# Designing a minibinder against a PadR family regulator

The target, a PadR family transcriptional regulator from Candidatus Termiticorpusculum sp.: MTRKYSFNMTELVSDFNRFHILTMLYQGPTHGYQIINQYKHNFKKELSPSAVYPFLHQLEEKHYIKHTTTVNESKLRNTFELTPTGQALCRNLFRYFTEIHSTAFKILLHTCTHCNSQIYKGTYHEIINGTKKPFCCIHCANTYKQSIITTTTNTTTQPIHQPT

The starting minibinder, 85 residues long: DRLEEAREQSERLMRLLREAGREIPENGADEEYREIFERFVRSAKVIAELIERNRDNPRILRILLRIIRFLIVLVRLLIAMVRNQ

This is the structural model for those sequences.
């Protein structure tokens, strides 16, 4: 099989819930019901069984997880856990998403040219000396422009010769 | 609503990062995990500031919430990976 799994990296990136399910499986063997309960506890939002169990089935079909049946107090329970291949997938996804977070966060942020504060998308900016400069507000931009004017004026100051 | 949820998730992220900090060796035994952890700490601090700076902007708070939730998942996976070593 040249394609190693039934979903691609873009699909996983667009499905936070699926990545979260994989993260829970990495933490240890898990029941499908525990995934739903932990999500509800953590985010005050329910994953439907139709969002969880078909995905678990897909992961098992592609050999990323396996289930084992255990007897616990006379009840049969299906516990899902990552295979070594599934663990490797999660580690690769961690590195991939860590870099996506770092890159996306940089794109969402600018540094104010004057005060060096981190500022969000929609930053005020001005073109100064042909270069677009970000600022957190017009007041920072005006202060910066004044500091440049002052520095330029000071470099052209002539020496004062002394009588006496 | 959106603001209170953002604050709540930001505090949760900070708690998880403190937990992760206790699990990752400080003596350079795993430089990659330590570097990623410190990157997450810096991101979390900036997000907390942005939440307050944008308290009156529900659209931006919604975006920050998505980033926080994604980062929470990454930090939990980091903790699990460190514990399995």
């Amino acid at each position: 099989m040249t394609r190693k799994y039934s979903f691609n990296m873009t699909e996983l990136v667009s499905d936070f819930n699926r990545f979260h399910i994989l993260t829970m499986l990495y933490q240890g063997p898990t029941h499908g019901y525990q995934i739903i309960n932990q999500y509800k506890h953590n985010f005050k939002k329910e994953l439907s069984p139709s969002a969880v169990y078909p995905f678990l089935h897909q992961l098992e079909e592609k050999h990323y997880i396996k289930h084992t049946t255990t007897v616990n107090e006379s009840k049969l329970r299906n516990t899902f856990e990552l295979t070594p291949t599934g663990q490797a997938l999660c580690r690769n996804l961690f590195r991939y998403f860590t870099e996506i977070h770092s890159t996306a966060f940089k794109i969402l942020l600018h540094t104010c040219t004057h005060c060096n504060s981190q500022i969000y998308k929609g930053t005020y900016h001005e073109i100064i000396n042909g270069t677009k400069k970000p600022f957190c507000c017009i007041h920072c931009a005006n202060t910066y422009k004044q500091s440049i004017i002052t520095t330029t004026t000071n470099t052209t100051t002539q020496p004062i010769h002394q009588p006496t | 609503d959106r603001l209170e949820e953002a604050r709540e998730q930001s505090e949760r992220l900070m708690r998880l990062l403190r937990e992760a900090g206790r699990e990752i060796p400080e003596n350079g035994a795993d430089e990659e995990y330590r570097e990623i952890f410190e990157r997450f700490v810096r991101s979390a601090k900036v997000i907390a500031e942005l939440i307050e700076r944008n308290r009156d902007n529900p659209r931006i708070l919604r975006i920050l919430l998505r980033i926080i939730r994604f980062l929470i998942v990454l930090v939990r996976l980091l903790i699990a990976m460190v514990r399995n070593q």

The site is mostly helical and rich in aromatic rings, including the target's F16, F19, Y26, F94, F97 and F105. The binder covers it with helices 2 and 3, while helix 1 reaches the target's N42 and K44. All complexes here are modeled, and all binding outcomes are predicted from them rather than measured. Each step mutates the running best, which at first is the starting binder.

1. Is L74T+L78Q a help, a hindrance, or neither? A large hindrance to predicted binding. Both helix 3 leucines rest against the target's F94, and L74 also meets its F19 and F97. The variant has no reliable pose, probably because polar side chains suit these rings poorly.

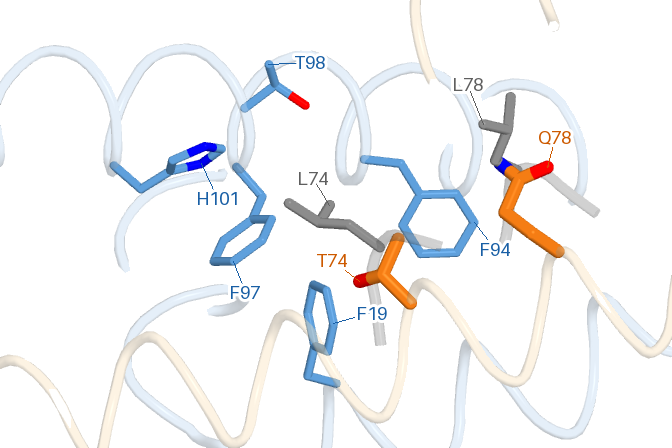
L74T+L78Q near target F19, F94 and F97, with old side chains gray, new ones orange and target residues blue. Only one of the repeated predictions is pictured each time, with dashes for its possible hydrogen bonds; some don't hold up in repeat predictions, and the text doesn't count them.

2. Does Q9M+R39T+L78H improve on the running best? No, predicted binding declines sharply, and the binder's placement becomes uncertain. Beforehand, Q9 only grazes the target, R39 pairs with target E99 and hydrogen-bonds to S102, and L78 touches target F94. Another polar replacement for L78 is a plausible cause, though it is not tested alone.

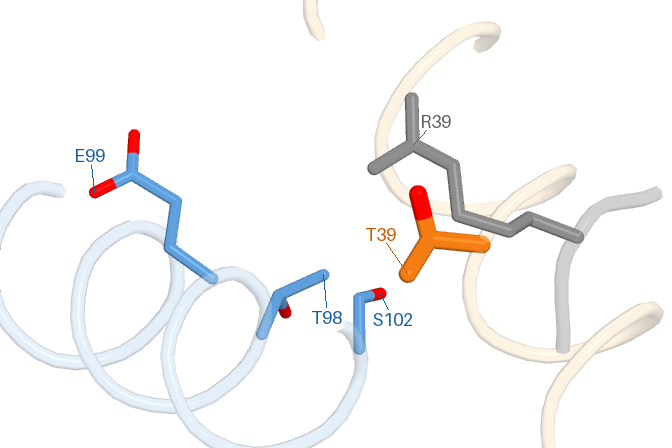
R39T beside target T98, E99 and S102.

3. Is predicted binding diminished by S43T+F70M+L74V? Yes, greatly. In the running best, S43 hydrogen-bonds to target H101, while F70 and L74 both lean on target F97. No dependable pose emerges, but removing a ring and shortening a leucine may leave the aromatic patch underfilled.

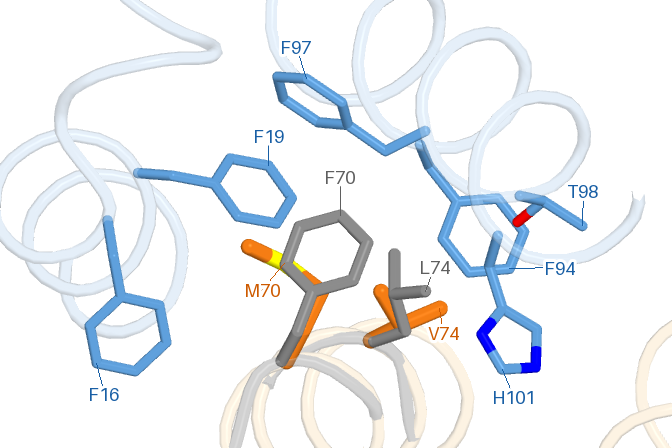
L74V and F70M, laid onto the earlier design's pose, near target F19, F94, F97 and H101.

4. Is F40L+F70H bad news? Yes, modeled binding suffers badly, with no convincing arrangement of the complex. F40 ordinarily lies against the target's F94, T98 and H101, and F70 against its F97 and H101. Both replacements offer less hydrophobic surface, which may explain the loss.

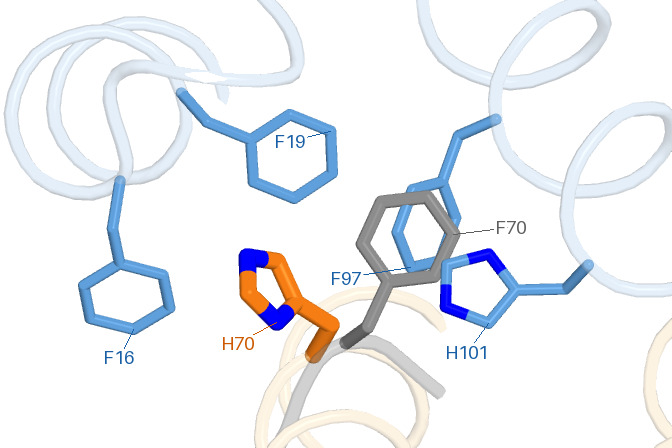
F70H near target F16, F19, F97 and H101.

5. What is the verdict on A80K+N84K? A major hindrance, by prediction. The binder's A80 sits against target Y26 and Q27, and its N84 just brushes Y26. A long, charged lysine may not fit where alanine does, although there is no trustworthy pose to confirm this.

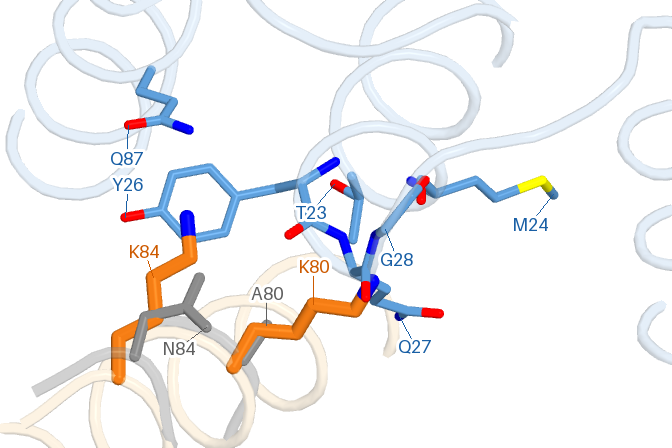
A80K+N84K, laid onto the earlier design's pose, near target Y26, Q27 and Q87.

6. Does R12K+R76M+L77M improve binding? Yes, predicted binding improves, and this becomes the running best. M77 keeps the leucine's contacts with target F19, T23, Y26 and F94 and also reaches C90. K12 still hydrogen-bonds to target N42, whereas M76 gives up its bond to that residue and only skims the surface. Flexible methionine may fill the space at position 77 better, but the gain belongs to the set.

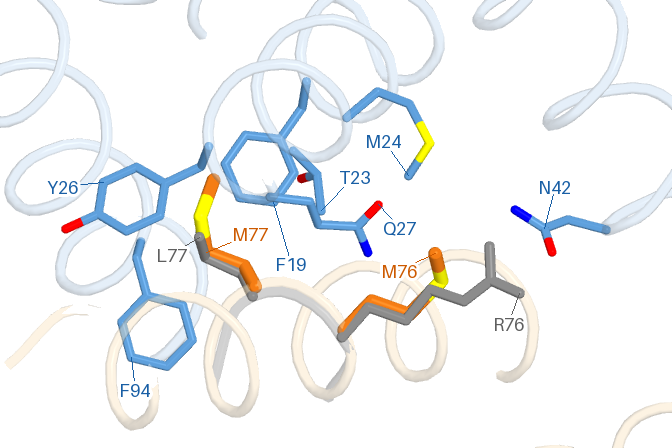
L77M and R76M among target F19, T23, Y26, N42 and F94.

7. Is binding diminished in the I63P+N84Q variant? No, it is predicted to stay about level, so the running best stands. P63 still touches target Y120, and Q84 keeps the hydrogen bond that N84 now makes to the backbone of target Y26. Proline often strains a helix, but no net cost shows here.

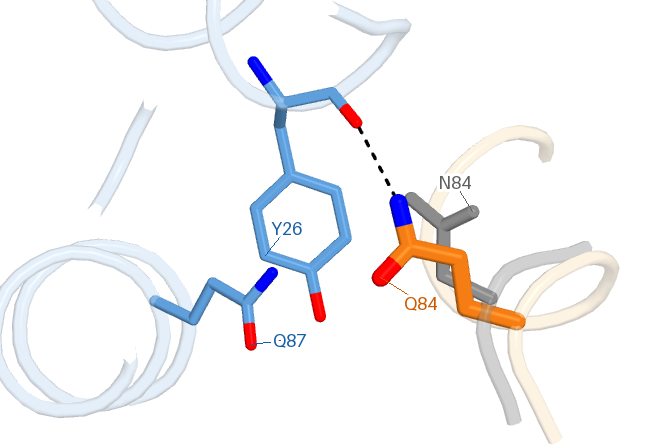
N84Q beside target Y26 and Q87.

8. Is E8R+V73T+M77G bad news? Yes, computed binding suffers heavily, and the binder cannot be placed with confidence. E8 hardly engages the target in the running best, but V73 nestles among the target's F16, F19, H20, T23 and F43, with M77 filling the neighboring space. Adding a hydroxyl at 73 and deleting the side chain at 77 probably undermine this core.

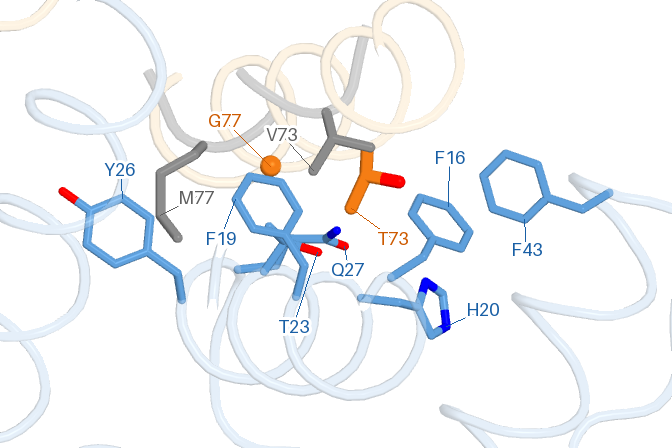
V73T and M77G near target F16, F19, H20, T23 and Y26.

9. Does Y33W+I36V+V46A help, hinder, or do neither? Neither, really, in the prediction, and it is not kept. W33 gains contact with target F94, while the smaller V36 and A46 keep their partners. These helix 2 positions seem to allow some variation in size.

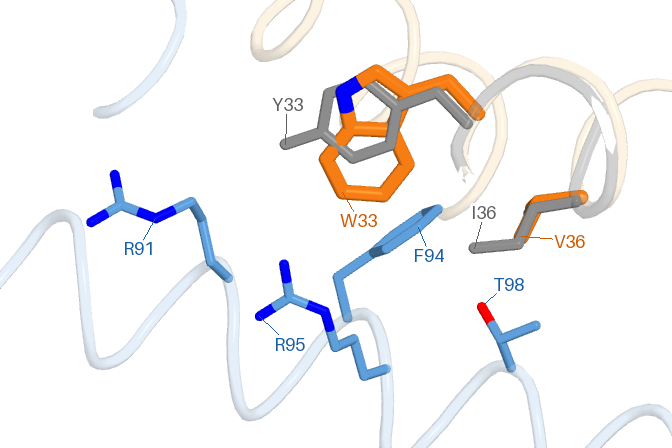
I36V and Y33W beside target R91, F94, R95 and T98.

10. Does I36L+V73H+N84L bind better than the running best? No, predicted binding falls steeply. H73 gains a hydrogen bond to target H20, but L84 loses the bond to target Y26, and L36 loses touch with target T98. The salt bridge from binder R39 to target E99 also goes. The new bond may not repay the cost of burying a polar histidine among rings.

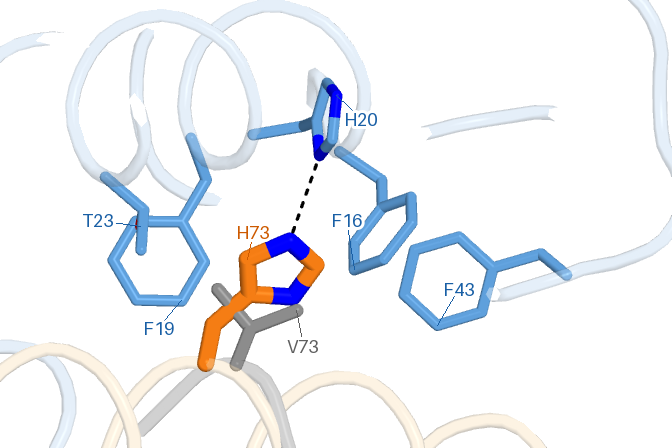
V73H among target F16, F19, H20, T23 and F43.

11. Does I36E+R39K+S43A diminish binding? No, predicted binding is essentially undiminished, and the running best stays. E36 makes only glancing contact, K39 loses the links to target E99 and S102, and A43 drops the bond to target H101 while still touching F105. These polar links may be dispensable, or new packing elsewhere, such as binder I67 on target H101, may compensate.

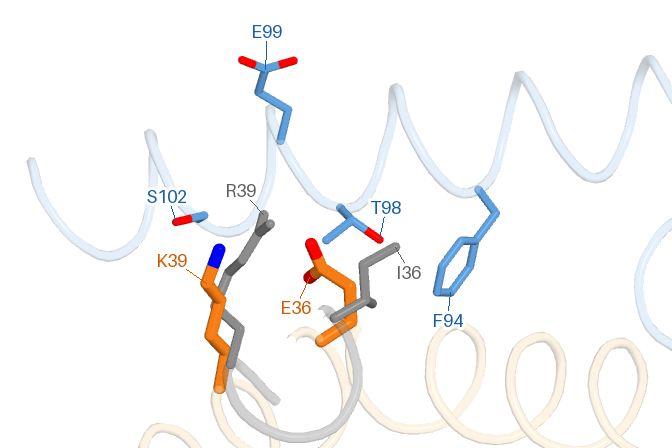
I36E and R39K near target F94, T98, E99 and S102.

12. Is I36T+I68V bad news? No, the prediction is neutral, and the pair is set aside. T36 keeps contact with target F94 but not T98, and position 68 has no lasting contact before or after. Position 36 again appears to tolerate polarity.

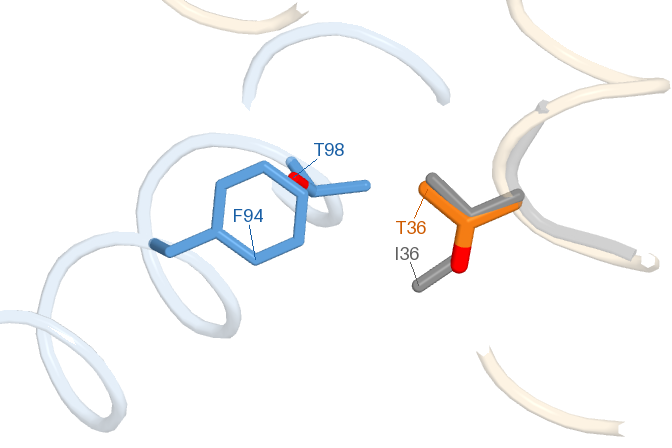
I36T beside target F94 and T98.

13. Would you call F70W+M81Q a help, a hindrance, or neither? A severe hindrance to modeled binding, leaving no credible pose. In the running best, F70 meets target F16 and F97, and M81 lies against target Y26, R91 and F94. Either the larger ring or the polar glutamine could be responsible, and this step cannot separate them.

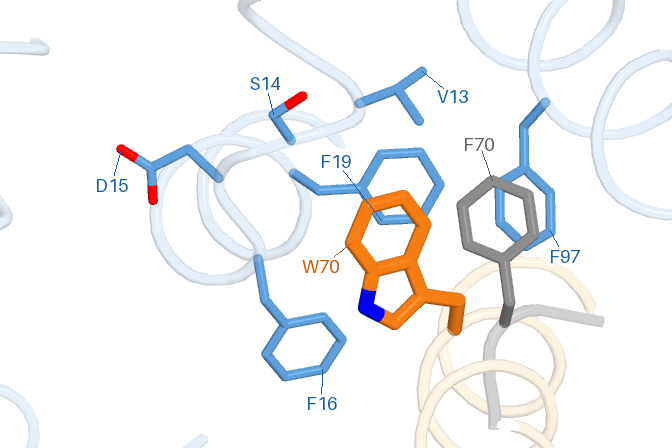
F70W near target D15, F16, F19 and F97.

14. Does F40L+S43R+V73L improve binding? No, predicted binding is on a par, and nothing is carried forward. L40 lets go of target F94 and T98, R43 hydrogen-bonds to target S102 in place of H101, and L73 keeps most of valine's neighbors. Beside steps 8 and 10, this suggests that position 73 chiefly needs to stay hydrophobic. It also makes F70H the likelier culprit in step 4.

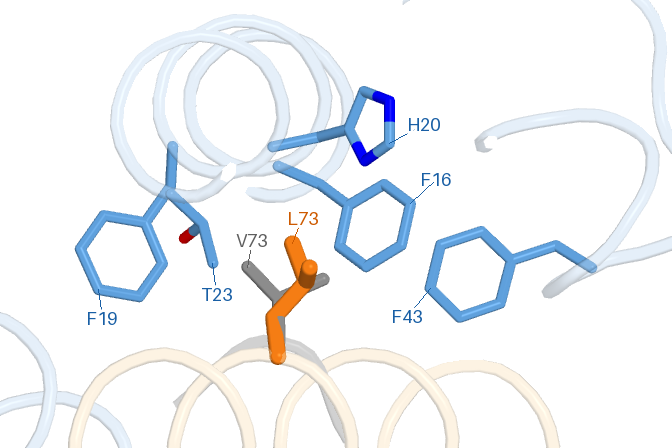
V73L among target F16, F19, H20, T23 and F43.

15. Is binding diminished with I36T+F37Y+R69N? No, it is computed to be much the same, so the running best remains. N69 still lies against target F16 and F43 and removes a positive charge near target K45. T36 retains target F94, and Y37 makes no steady contact. The contacts do not explain why easing the repulsion brings no gain.

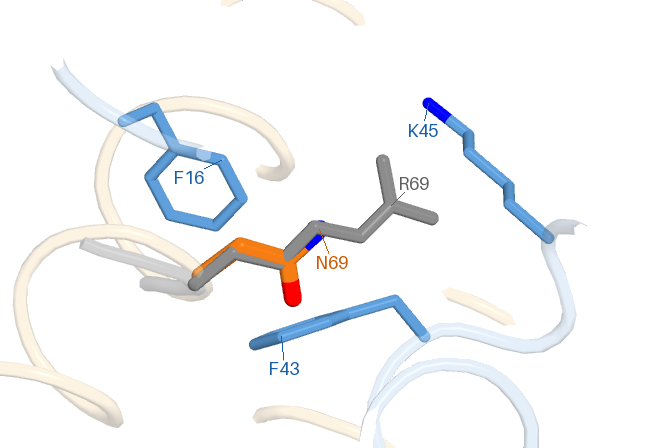
R69N beside target F16, F43 and K45.

16. Is S43E+F70W bad news? No, good news: predicted binding rises, and both mutations are kept. E43 preserves serine's hydrogen bond to target H101 and its contact with F105. W70 keeps target F16 and F97 and extends to L12, D15 and F19. The broader ring plausibly covers the patch better, though E43 may contribute too. Since tryptophan fits here, M81Q becomes the stronger suspect in step 13.

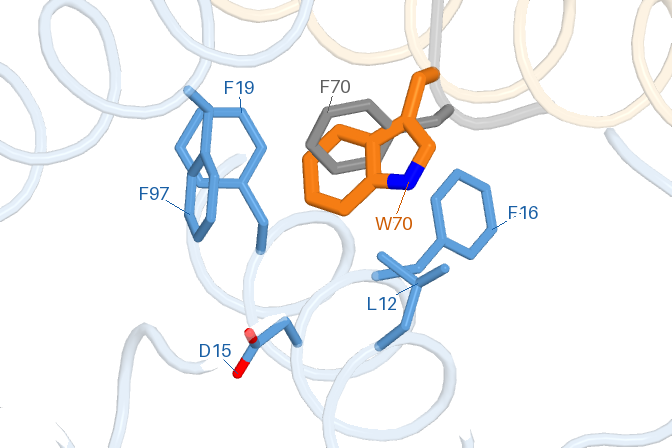
F70W among target L12, D15, F16, F19 and F97.

The overall best carries R12K+S43E+F70W+R76M+L77M and is predicted to bind far better than the start, with a confidently modeled interface: DRLEEAREQSEKLMRLLREAGREIPENGADEEYREIFERFVREAKVIAELIERNRDNPRILRILLRIIRWLIVLVMMLIAMVRNQ

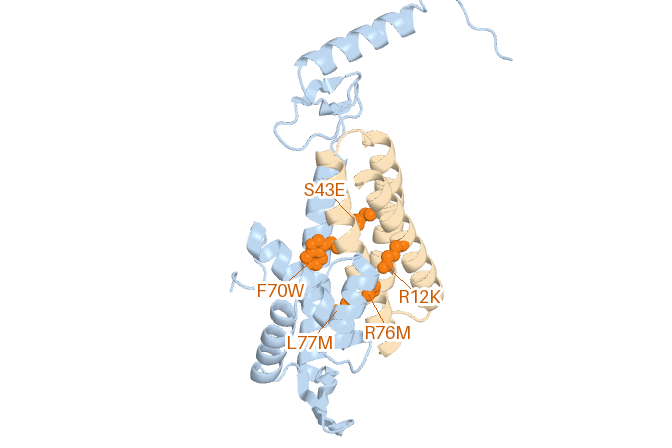
The whole final complex, with the target pale blue, the binder pale orange and side chains that differ from the start as orange spheres.

The predictions favor a hydrophobic face on binder helix 3 that fills the target's aromatic site: a large ring at 70, valine or leucine at 73, leucines at 74 and 78, methionines at 77 and 81, and a small residue at 80. Around it, the best design hydrogen-bonds through K12, E43 and N84 to the target's N42, H101 and Y26 backbone, respectively. Binder positions 36, 43 and 69 accept varied chemistry. Because mutations always come in groups, these preferences are inferences, but the clearest thing to avoid is making the helix 3 core smaller or more polar.